Mutating an antibody Fv against a CGNR zinc finger protein

The target is a CGNR zinc finger domain-containing protein from a Candidatus Dormibacteraeota bacterium.

Target sequence: MADDKAAPGRLALVQDFVNTAEWDEDRDDLATPEGLAAWLAGQGLPGERPDEDDVRRAVRLREAIRMLCVANNGGVLRDGDLDELNRAAESARLRPRFRSGGASELEPEAGGLEGALGRVVAAIHEAMAQGTWSRLKGCRNEACQYAFYDHTRNHAGAWCSMQSCGNREKARRFRSSRRDATPPET

Starting Fv, with its heavy chain (HC) and light chain (LC) each numbered sequentially: VH: QVQLQQWGAGLLKPSETLSLTCAVYGGKAIHNYNSWIRQPPGKGLEWIGEILLEDLPTYNPSLKSRVTISVDTSKNQFSLKLSSVTAADTAVYYCARQAGFNRGGAFINWGQGTLVTVSS VL: DVVMTQSPLSLPVTPGEPASISCRSSQSLLNSNGDQLLDWYLQKPGQSPQLLIYLASKRDSGVPDRFSGSGSGTDFTLKISRVEAEDVGVYYCMQSLHSPYTFGQGTKVEIK

Computed backbone of the complex, before any changes:
């Protein structure tokens, strides 16, 4: 399931970051400083020995990004919904780095957690430039919101898994429409 | 289906702190922005503020200096505190839940309302 | 703050006839994706508000099809094709694009 919905290139880092929490399974890999440290190490990112404030900062950005992924799936953005992304970019001090062969990318000047989160934000910026960002979606099931990459030809993928979330949502709507057929009384 | 149930003290003296709680049933408070909205008697609706996570409140600037909204994820509740109340704070107070961005900022669920009266 | 202006503020109606309520905003409610963040609520006597229309034109689940919303930018309309006795109450438009979120003054719909 996750592999056939995996994002390409560096956008996979963003997908993995969002998916450190799985709400319908009550899992959050970043819930503790040790969990955050393990995730950072597994991604080759800086940020040794995070504390509880570091956990709060990482989770804050993660959930802001999840909100943007949900917006890629027919959601609607309000003013200010990009503020956490821009704040993280500013804290990381993202700078263009030019390399031979006509290559360039954004790199953080900051070290530690700010630099690590900056690399996540830089991956989003790269995906926007490459046209791949809009395909990283949050699952349309409101209790799930797991990040998946929409590989579909028509850009219409809505569910992280049709077998579980798509069918579960259709079953929920059927039960709800049956209950809603009883008229409300004032 | 998500339902909101609210409670708190309805009669206050000037300078006291208004305190209301809203419980979320059939959903999780952290999945959606949750708001407080008030309606003075015979008047329209005023948005007080919203919260998503413990660290992500946004307040109406007209009330920002006096308002605190918080969430208790373990109890699946969110709350409103409004300090230094006056008679102008007399209103019915509602908790309300947004539709997780699929419907923009629309409030899909509302609590039953709590009349808070501040004596003169 | 975005000012939301409703017209009329009082609307006596005869059951079975159409009704129309206007809402104007002091700023555009169009986001960068072309969505109109304008909602309509009905507050029936003694009740909490309830959502009718979101994103200017979309009916919430369970809302009868006699309710319709239209408009764009700054100028929005709620229509009731055939008013029923249960439709009495105060109708509010609300914008949720620009913080602080703001409501119109309300339109009281009542049976003549």
């Amino acid at each position: 399931m996750a592999d056939d919905k995996a994002a390409p290139g560096r956008l996979a880092l963003v997908q993995d970051f969002v998916n450190t929490a799985e709400w319908d399974e009550d899992r959050d890999d970043l819930a503790t400083p040790e969990g955050l440290a393990a995730w950072l190490a597994g991604q080759g990112l800086p940020g040794e020995r995070p504390d509880e404030d570091d956990v709060r900062r990482a989770v804050r950005l993660r959930e802001a990004i999840r909100m943007l992924c949900v917006a890629n799936n027919g959601g609607v953005l309000r003013d200010g919904d990009l503020d956490e992304l821009n704040r993280a970019a500013e804290s990381a001090r993202l700078r263009p780095r030019f390399r031979s062969g006509g290559a360039s990318e954004l790199e953080p000047e900051a070290g530690g957690l700010e630099g690590a989160l900056g690399r996540v934000v830089a991956a989003i910026h790269e995906a926007m430039a490459q046209g791949t960002w809009s395909r990283l979606k949050g699952c349309r099931n409101e209790a799930c919101q797991y990040a998946f990459y929409d590989h579909t030809r028509n850009h219409a993928g809505a569910w992280c898994s049709m077998q579980s979330c798509g069918n579960r949502e259709k079953a929920r709507r059927f039960r709800s429409s049956r209950r809603d057929a009883t008229p409300p009384e004032t | 289906q998500v339902q909101l149930q609210q409670w708190g003290a309805g009669l206050l003296k000037p300078s006291e702190t208004l305190s209301l709680t809203c419980a979320v049933y059939g959903g999780k408070a952290i999945h959606n922005y949750n708001s407080w909205i008030r309606q003075p008697p015979g008047k329209g609706l005023e948005w007080i503020g919203e919260i998503l996570l413990e660290d992500l409140p946004t307040y109406n600037p007209s009330l920002k200096s006096r308002v605190t909204i918080s969430v208790d994820t373990s109890k699946n509740q969110f709350s409103l505190k409004l300090s230094s109340v006056t008679a102008a704070d007399t209103a019915v107070y509602y908790c309300a839940r947004q539709a997780g961005f699929n419907r923009g900022g629309a409030f899909i669920n509302w609590g039953q309302g709590t009349l808070v009266t501040v004596s003169s | 703050d975005v000012v939301m202006t409703q017209s009329p503020l009082s609307l006596p109606v005869t059951p079975g006839e159409p009704a129309s309520i206007s809402c104007r905003s002091s700023q555009s409610l169009l986001n960068s994706n072309g969505d109109q963040l304008l909602d309509w609520y009905l507050q029936k006597p003694g009740q909490s508000p309830q959502l009718l229309i979101y994103l200017a034109s979309k009916r919430d689940s369970g809302v009868p099809d006699r309710f319709s919303g239209s408009g764009s930018g700054t100028d929005f309309t709620l229509k009731i094709s055939r008013v029923e006795a249960e439709d009495v109450g105060v109708y509010y438009c609300m914008q949720s694009l620009h913080s602080p979120y703001t409501f119109g003054q309300g339109t009281k719909v009542e049976i003549k």

All structures here are computed, so read every effect on binding as a prediction and not a measurement.

1. What happens when the starting design, our first template, takes HC G105→S in CDR-H3 and LC L55→F in CDR-L2? The glycine grazes target R78, and the leucine rests against target V76. Computed binding goes down sharply, and the template stays. No reliable bound arrangement emerges, so the contacts cannot show which mutation is responsible.

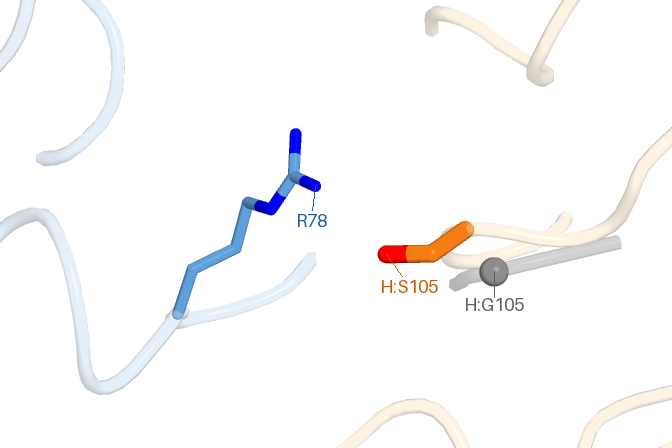
HC G105→S near target R78, with the old side chain in gray, the new one in orange and the target in blue. Dashes in these pictures mark polar contacts in a single prediction; some don't hold up in repeat predictions, and the text doesn't count them.

2. LC D35, in CDR-L1, lies against target V76, so how does LC D35→F fare? The design is predicted to bind more tightly and becomes the template. The ring also meets V76, probably a better partner for valine than a charged carboxylate. Nearby, LC N33 gains hydrogen bonds to the backbone of target G75 and L77, though some packing elsewhere is lost.

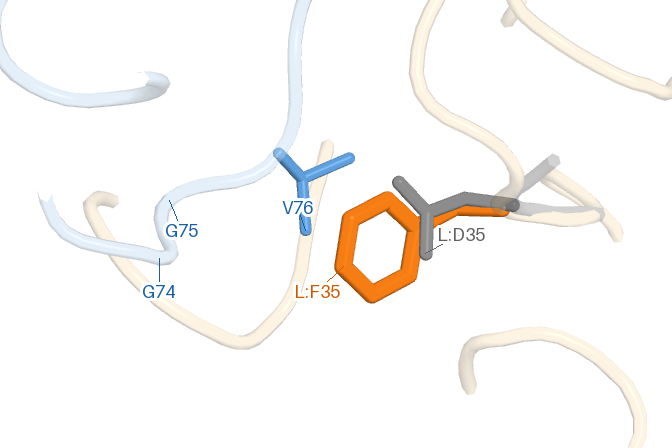
LC D35→F beside target G74, G75 and V76, with the old binder laid onto the new pose.

3. What does HC H31→F do in CDR-H1, where the histidine leans on target W23? The modelled interaction gets much weaker, and the mutation is dropped. Phenylalanine keeps the W23 contact and reaches target A143, while HC L52 leaves target E63 and CDR-L3 gains contacts. These changes do not explain so large a loss.

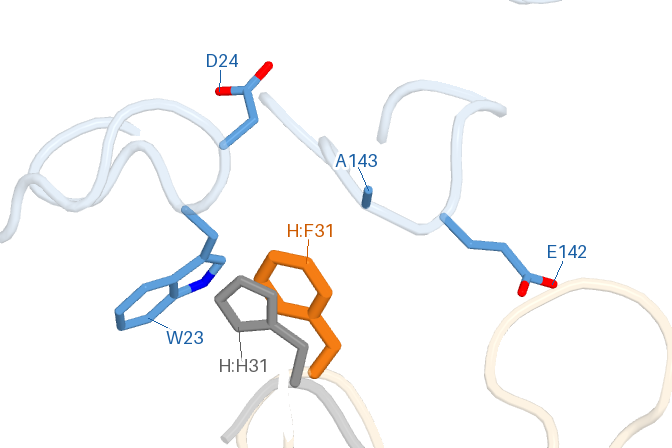
HC H31→F with target W23, D24, E142 and A143.

4. Does LC S99→F matter, given that this CDR-L3 serine has no lasting contact with the target? Computed binding goes up, and the mutation joins the template. The new ring only brushes target R78, which leaves the reason unclear.

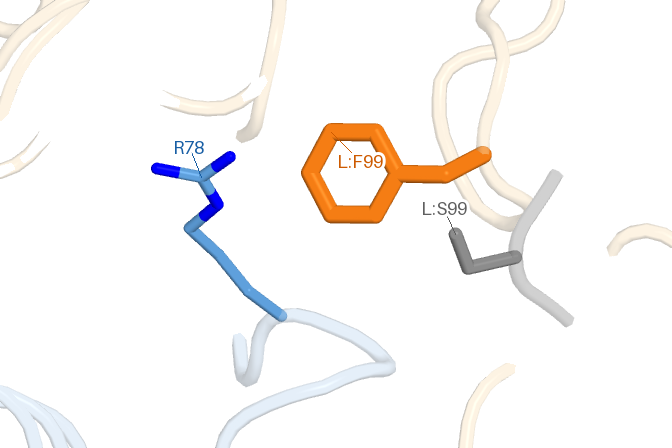
LC S99→F near target R78.

5. How does the template respond to HC H31→Y and HC Y33→D in CDR-H1, plus HC L56→S in CDR-H2? On the target, the histidine touches W23, the tyrosine lies against R78 and hydrogen-bonds to it, and the leucine covers V59 and R60. This design is predicted to bind far more weakly and is set aside. It yields no trustworthy complex. Losing two packing side chains may be costly, but the step cannot separate the mutations.

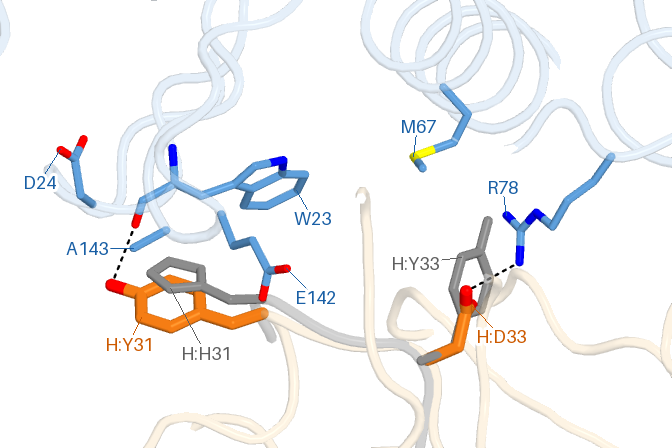
HC H31→Y and HC Y33→D among target W23, D24, M67, R78, E142 and A143.

6. What if HC H31→F comes with HC D55→Q and HC G105→F? The histidine meets target W23, the CDR-H2 aspartate forms a salt bridge with target R56, and the glycine now has no steady partner. The modelled interaction gets stronger, and all three are carried forward. HC F31 stays on W23, HC Q55 only skims target A31, R56 and V59, and HC F105 settles against target R78. Since HC H31→F alone is harmful in step 3, the gain plausibly comes from its companions or the changed context, perhaps from the new ring covering R78.

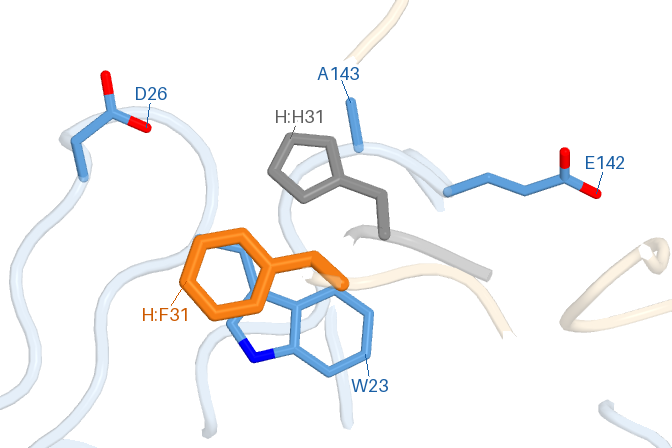
HC H31→F with target W23, D26, E142 and A143.

7. In CDR-L1, LC N31 hydrogen-bonds to the backbone of target L77; what follows from LC N31→D? Computed binding goes down, so the asparagine stays. Aspartate keeps that bond, but LC S32 loses its hydrogen bonds to target D79, and HC F101 its backbone bond to target V76. A negative charge near D79 may unsettle this network, even though CDR-L3 picks up bonds to that residue.

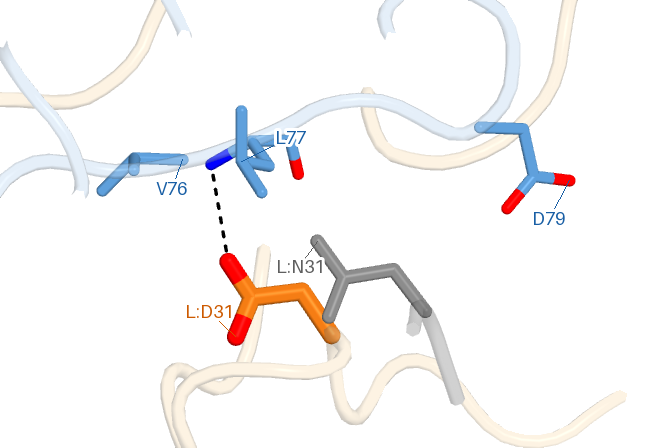
LC N31→D beside target V76, L77 and D79.

8. What comes of HC T58→D in CDR-H2 with LC S96→T in CDR-L3, when neither original residue steadily touches the target? The result is predicted to bind more tightly and is the new template. HC D58 forms a salt bridge with target R60, while LC T96 still has no regular partner. Hydrogen bonds also appear from HC P57, F101 and N102 to target R60, E142 and R140, respectively, as HC R103 loses its salt bridge to E142. The new charge pair is the likeliest cause, although neither mutation is tested alone.

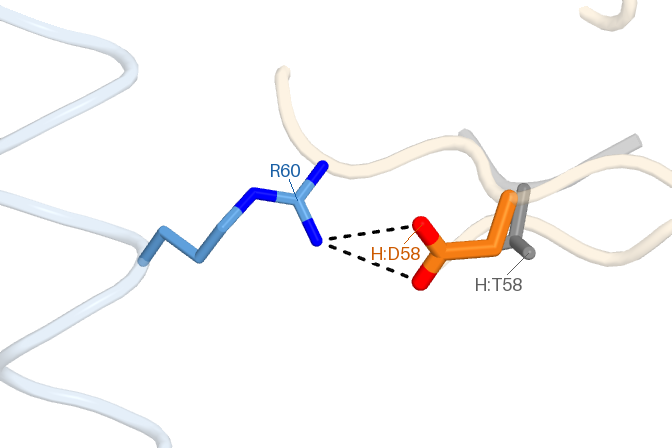
HC T58→D near target R60.

9. How does HC P57→I play out in CDR-H2, where the proline's backbone hydrogen-bonds to target R60? Computed binding is about the same, and the template keeps proline. Isoleucine makes the same bond, presumably because it needs only the main chain. HC Q55 gains contact with target V59 as HC L52 loses target E63.

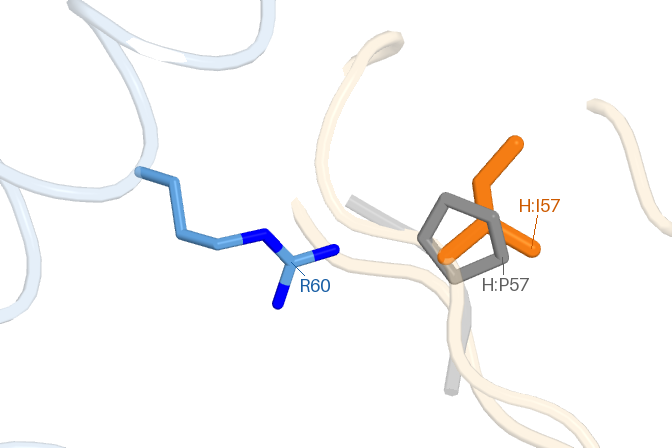
HC P57→I near target R60.

10. LC S32 in CDR-L1 hydrogen-bonds to target D79 through both backbone and side chain, so what does LC S32→V do? The modelled interaction hardly changes, and serine is retained. Valine gives up those bonds and nestles against target L77, which LC N33 no longer packs against. Nonpolar contact seems to offset the lost polar ones.

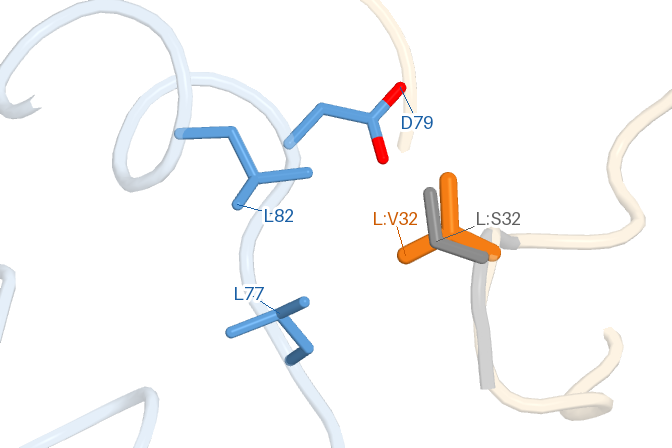
LC S32→V with target L77, D79 and L82.

11. What about HC Y33→D together with LC Y101→W in CDR-L3? Both tyrosines hydrogen-bond to target R78, and the HC ring also lies against it. The pair is predicted to bind more weakly and is not kept. HC D33 makes a salt bridge with R78, LC W101 has no stable contact, and HC L52 leaves target E63. An added charge pair apparently cannot replace what the two tyrosines supply.

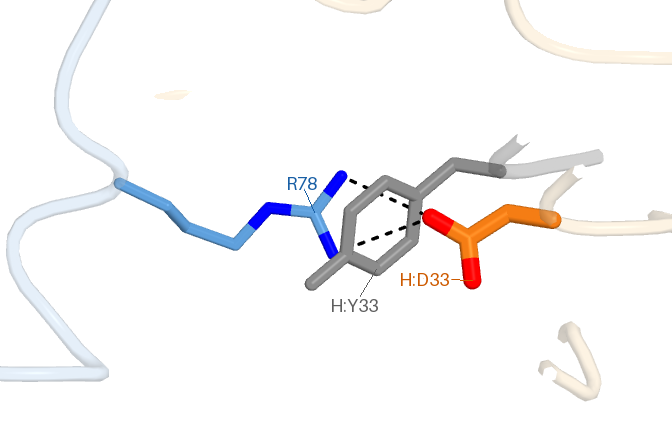
HC Y33→D beside target R78.

12. Does LC L55→M make a difference where the leucine meets target V76? Computed binding holds roughly level, and the template is unchanged. Methionine touches the same valine, suggesting that either medium-sized nonpolar side chain serves.

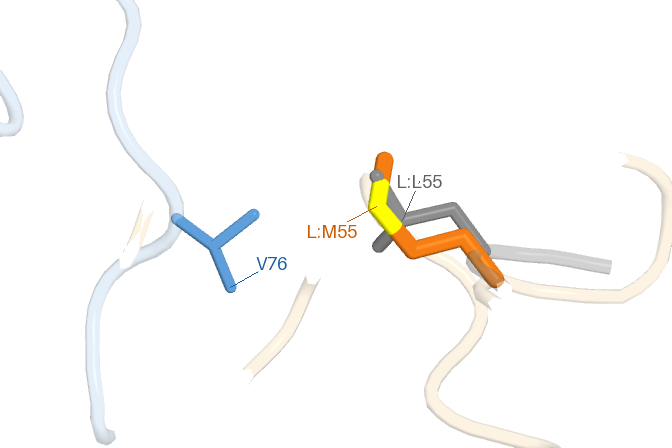
LC L55→M beside target V76.

13. What happens with HC Y33→W, which replaces the tyrosine that covers and hydrogen-bonds to target R78? The design is predicted to bind about as tightly, so tyrosine remains. Tryptophan keeps the packing without the hydrogen bond, and HC L52 gains contact with target W23. An aromatic face may matter more here than the hydroxyl.

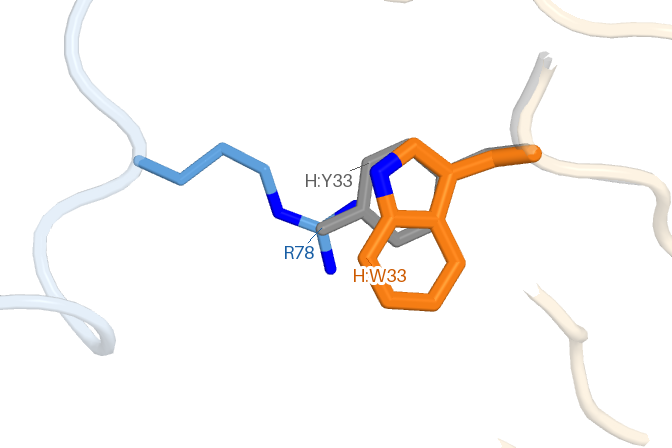
HC Y33→W beside target R78.

14. How do HC N34→W, HC F101→P and LC N31→D act together? HC N34, in CDR-H1, has no steady target contact, and LC N31 bonds to the backbone of target L77. HC F101, in CDR-H3, sits among target M67, V70, G75, R140, E142 and Q145, with backbone bonds to V76 and E142. The modelled interaction gets far weaker, and none is adopted. The binder shifts, and HC Y33 loses target R78. Proline stays by M67, V70, G75 and V76 but misses R140, E142 and Q145, while HC W34 finds no partner and LC D31 keeps its bond. The shorter reach probably contributes, though LC N31→D is also harmful alone.

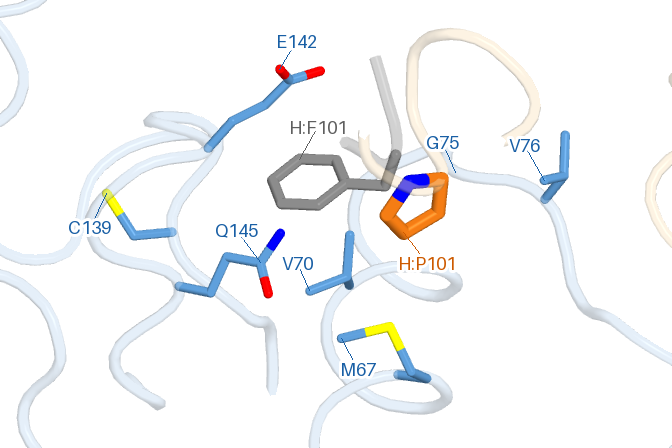
HC F101→P among target M67, V70, G75, V76, C139, E142 and Q145.

15. HC R103 in CDR-H3 now only grazes target E142; what does reversing its charge with HC R103→E do? Computed binding scarcely moves, and arginine stays. The glutamate sits close to the like-charged E142, but perhaps solvent or side-chain flexibility softens the repulsion.

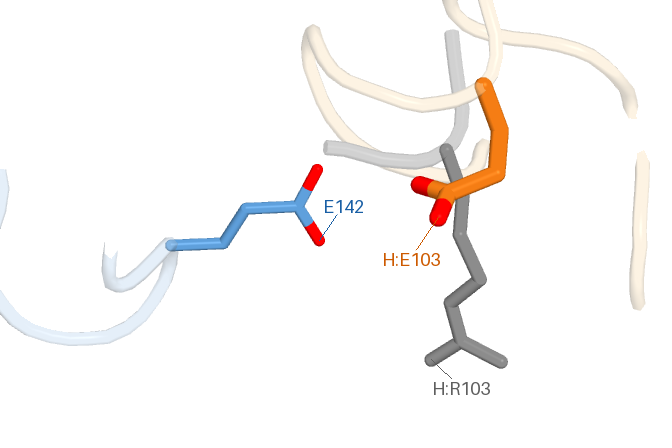
HC R103→E near target E142.

16. What is the effect of HC G104→S, at a CDR-H3 glycine that lightly touches target V76? The design is predicted to bind more weakly, so the template keeps glycine. Serine touches V76 just as lightly, but HC N102 loses packing and a side-chain hydrogen bond with target E142. Glycine may allow a loop shape that positions this asparagine.

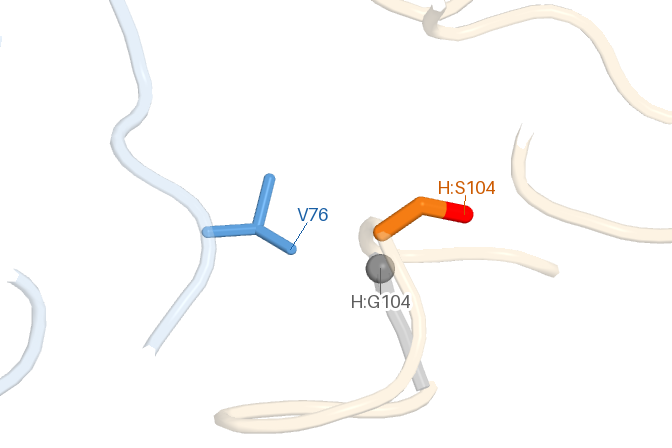
HC G104→S near target V76.

The best design is the template from step 8, predicted to bind far more tightly than the start. It carries HC H31→F, D55→Q, T58→D and G105→F, with LC D35→F, S96→T and S99→F.

Final sequence: VH: QVQLQQWGAGLLKPSETLSLTCAVYGGKAIFNYNSWIRQPPGKGLEWIGEILLEQLPDYNPSLKSRVTISVDTSKNQFSLKLSSVTAADTAVYYCARQAGFNRGFAFINWGQGTLVTVSS VL: DVVMTQSPLSLPVTPGEPASISCRSSQSLLNSNGFQLLDWYLQKPGQSPQLLIYLASKRDSGVPDRFSGSGSGTDFTLKISRVEAEDVGVYYCMQTLHFPYTFGQGTKVEIK

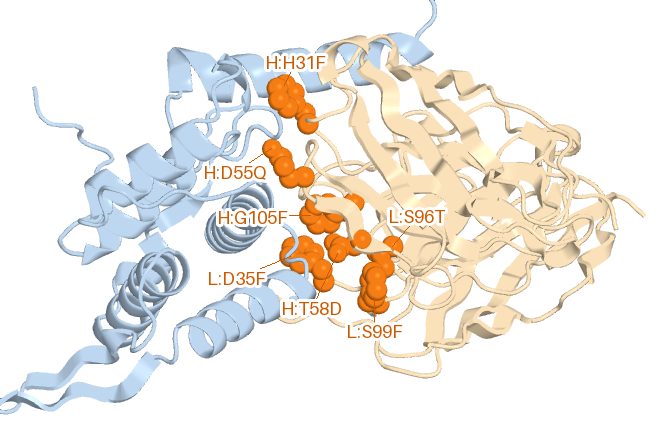
The whole final complex, with the target in pale blue, the binder in pale orange and side chains that differ from the start as orange spheres.

The predictions favor a binder that wraps the target loop from G75 to D79. Target V76 suits nonpolar neighbors at LC 35, 37 and 55. Target R78 suits aromatic rings at HC 33 and 105, a salt bridge from HC E50 and a hydrogen bond from LC Y101. Neutral asparagines at LC 31 and 33 hold the loop's backbone.

Along the neighboring target helix, the models favor an acid at HC 58 facing R60, with leucines at HC 52, 53 and 56 against E63 and its surroundings. HC F101 provides a large ring spanning from target M67 to E142, supported by HC N102 and a glycine at HC 104. HC K28 pairs with target D26, and HC F31 meets target W23, although that phenylalanine succeeds only in combination.

The predictions argue against aspartate at LC 31, serine at HC 104, and combinations that remove the ring at HC 33 or HC 101. The substitutions tried at HC 57, HC 103 and LC 32 leave computed binding about the same.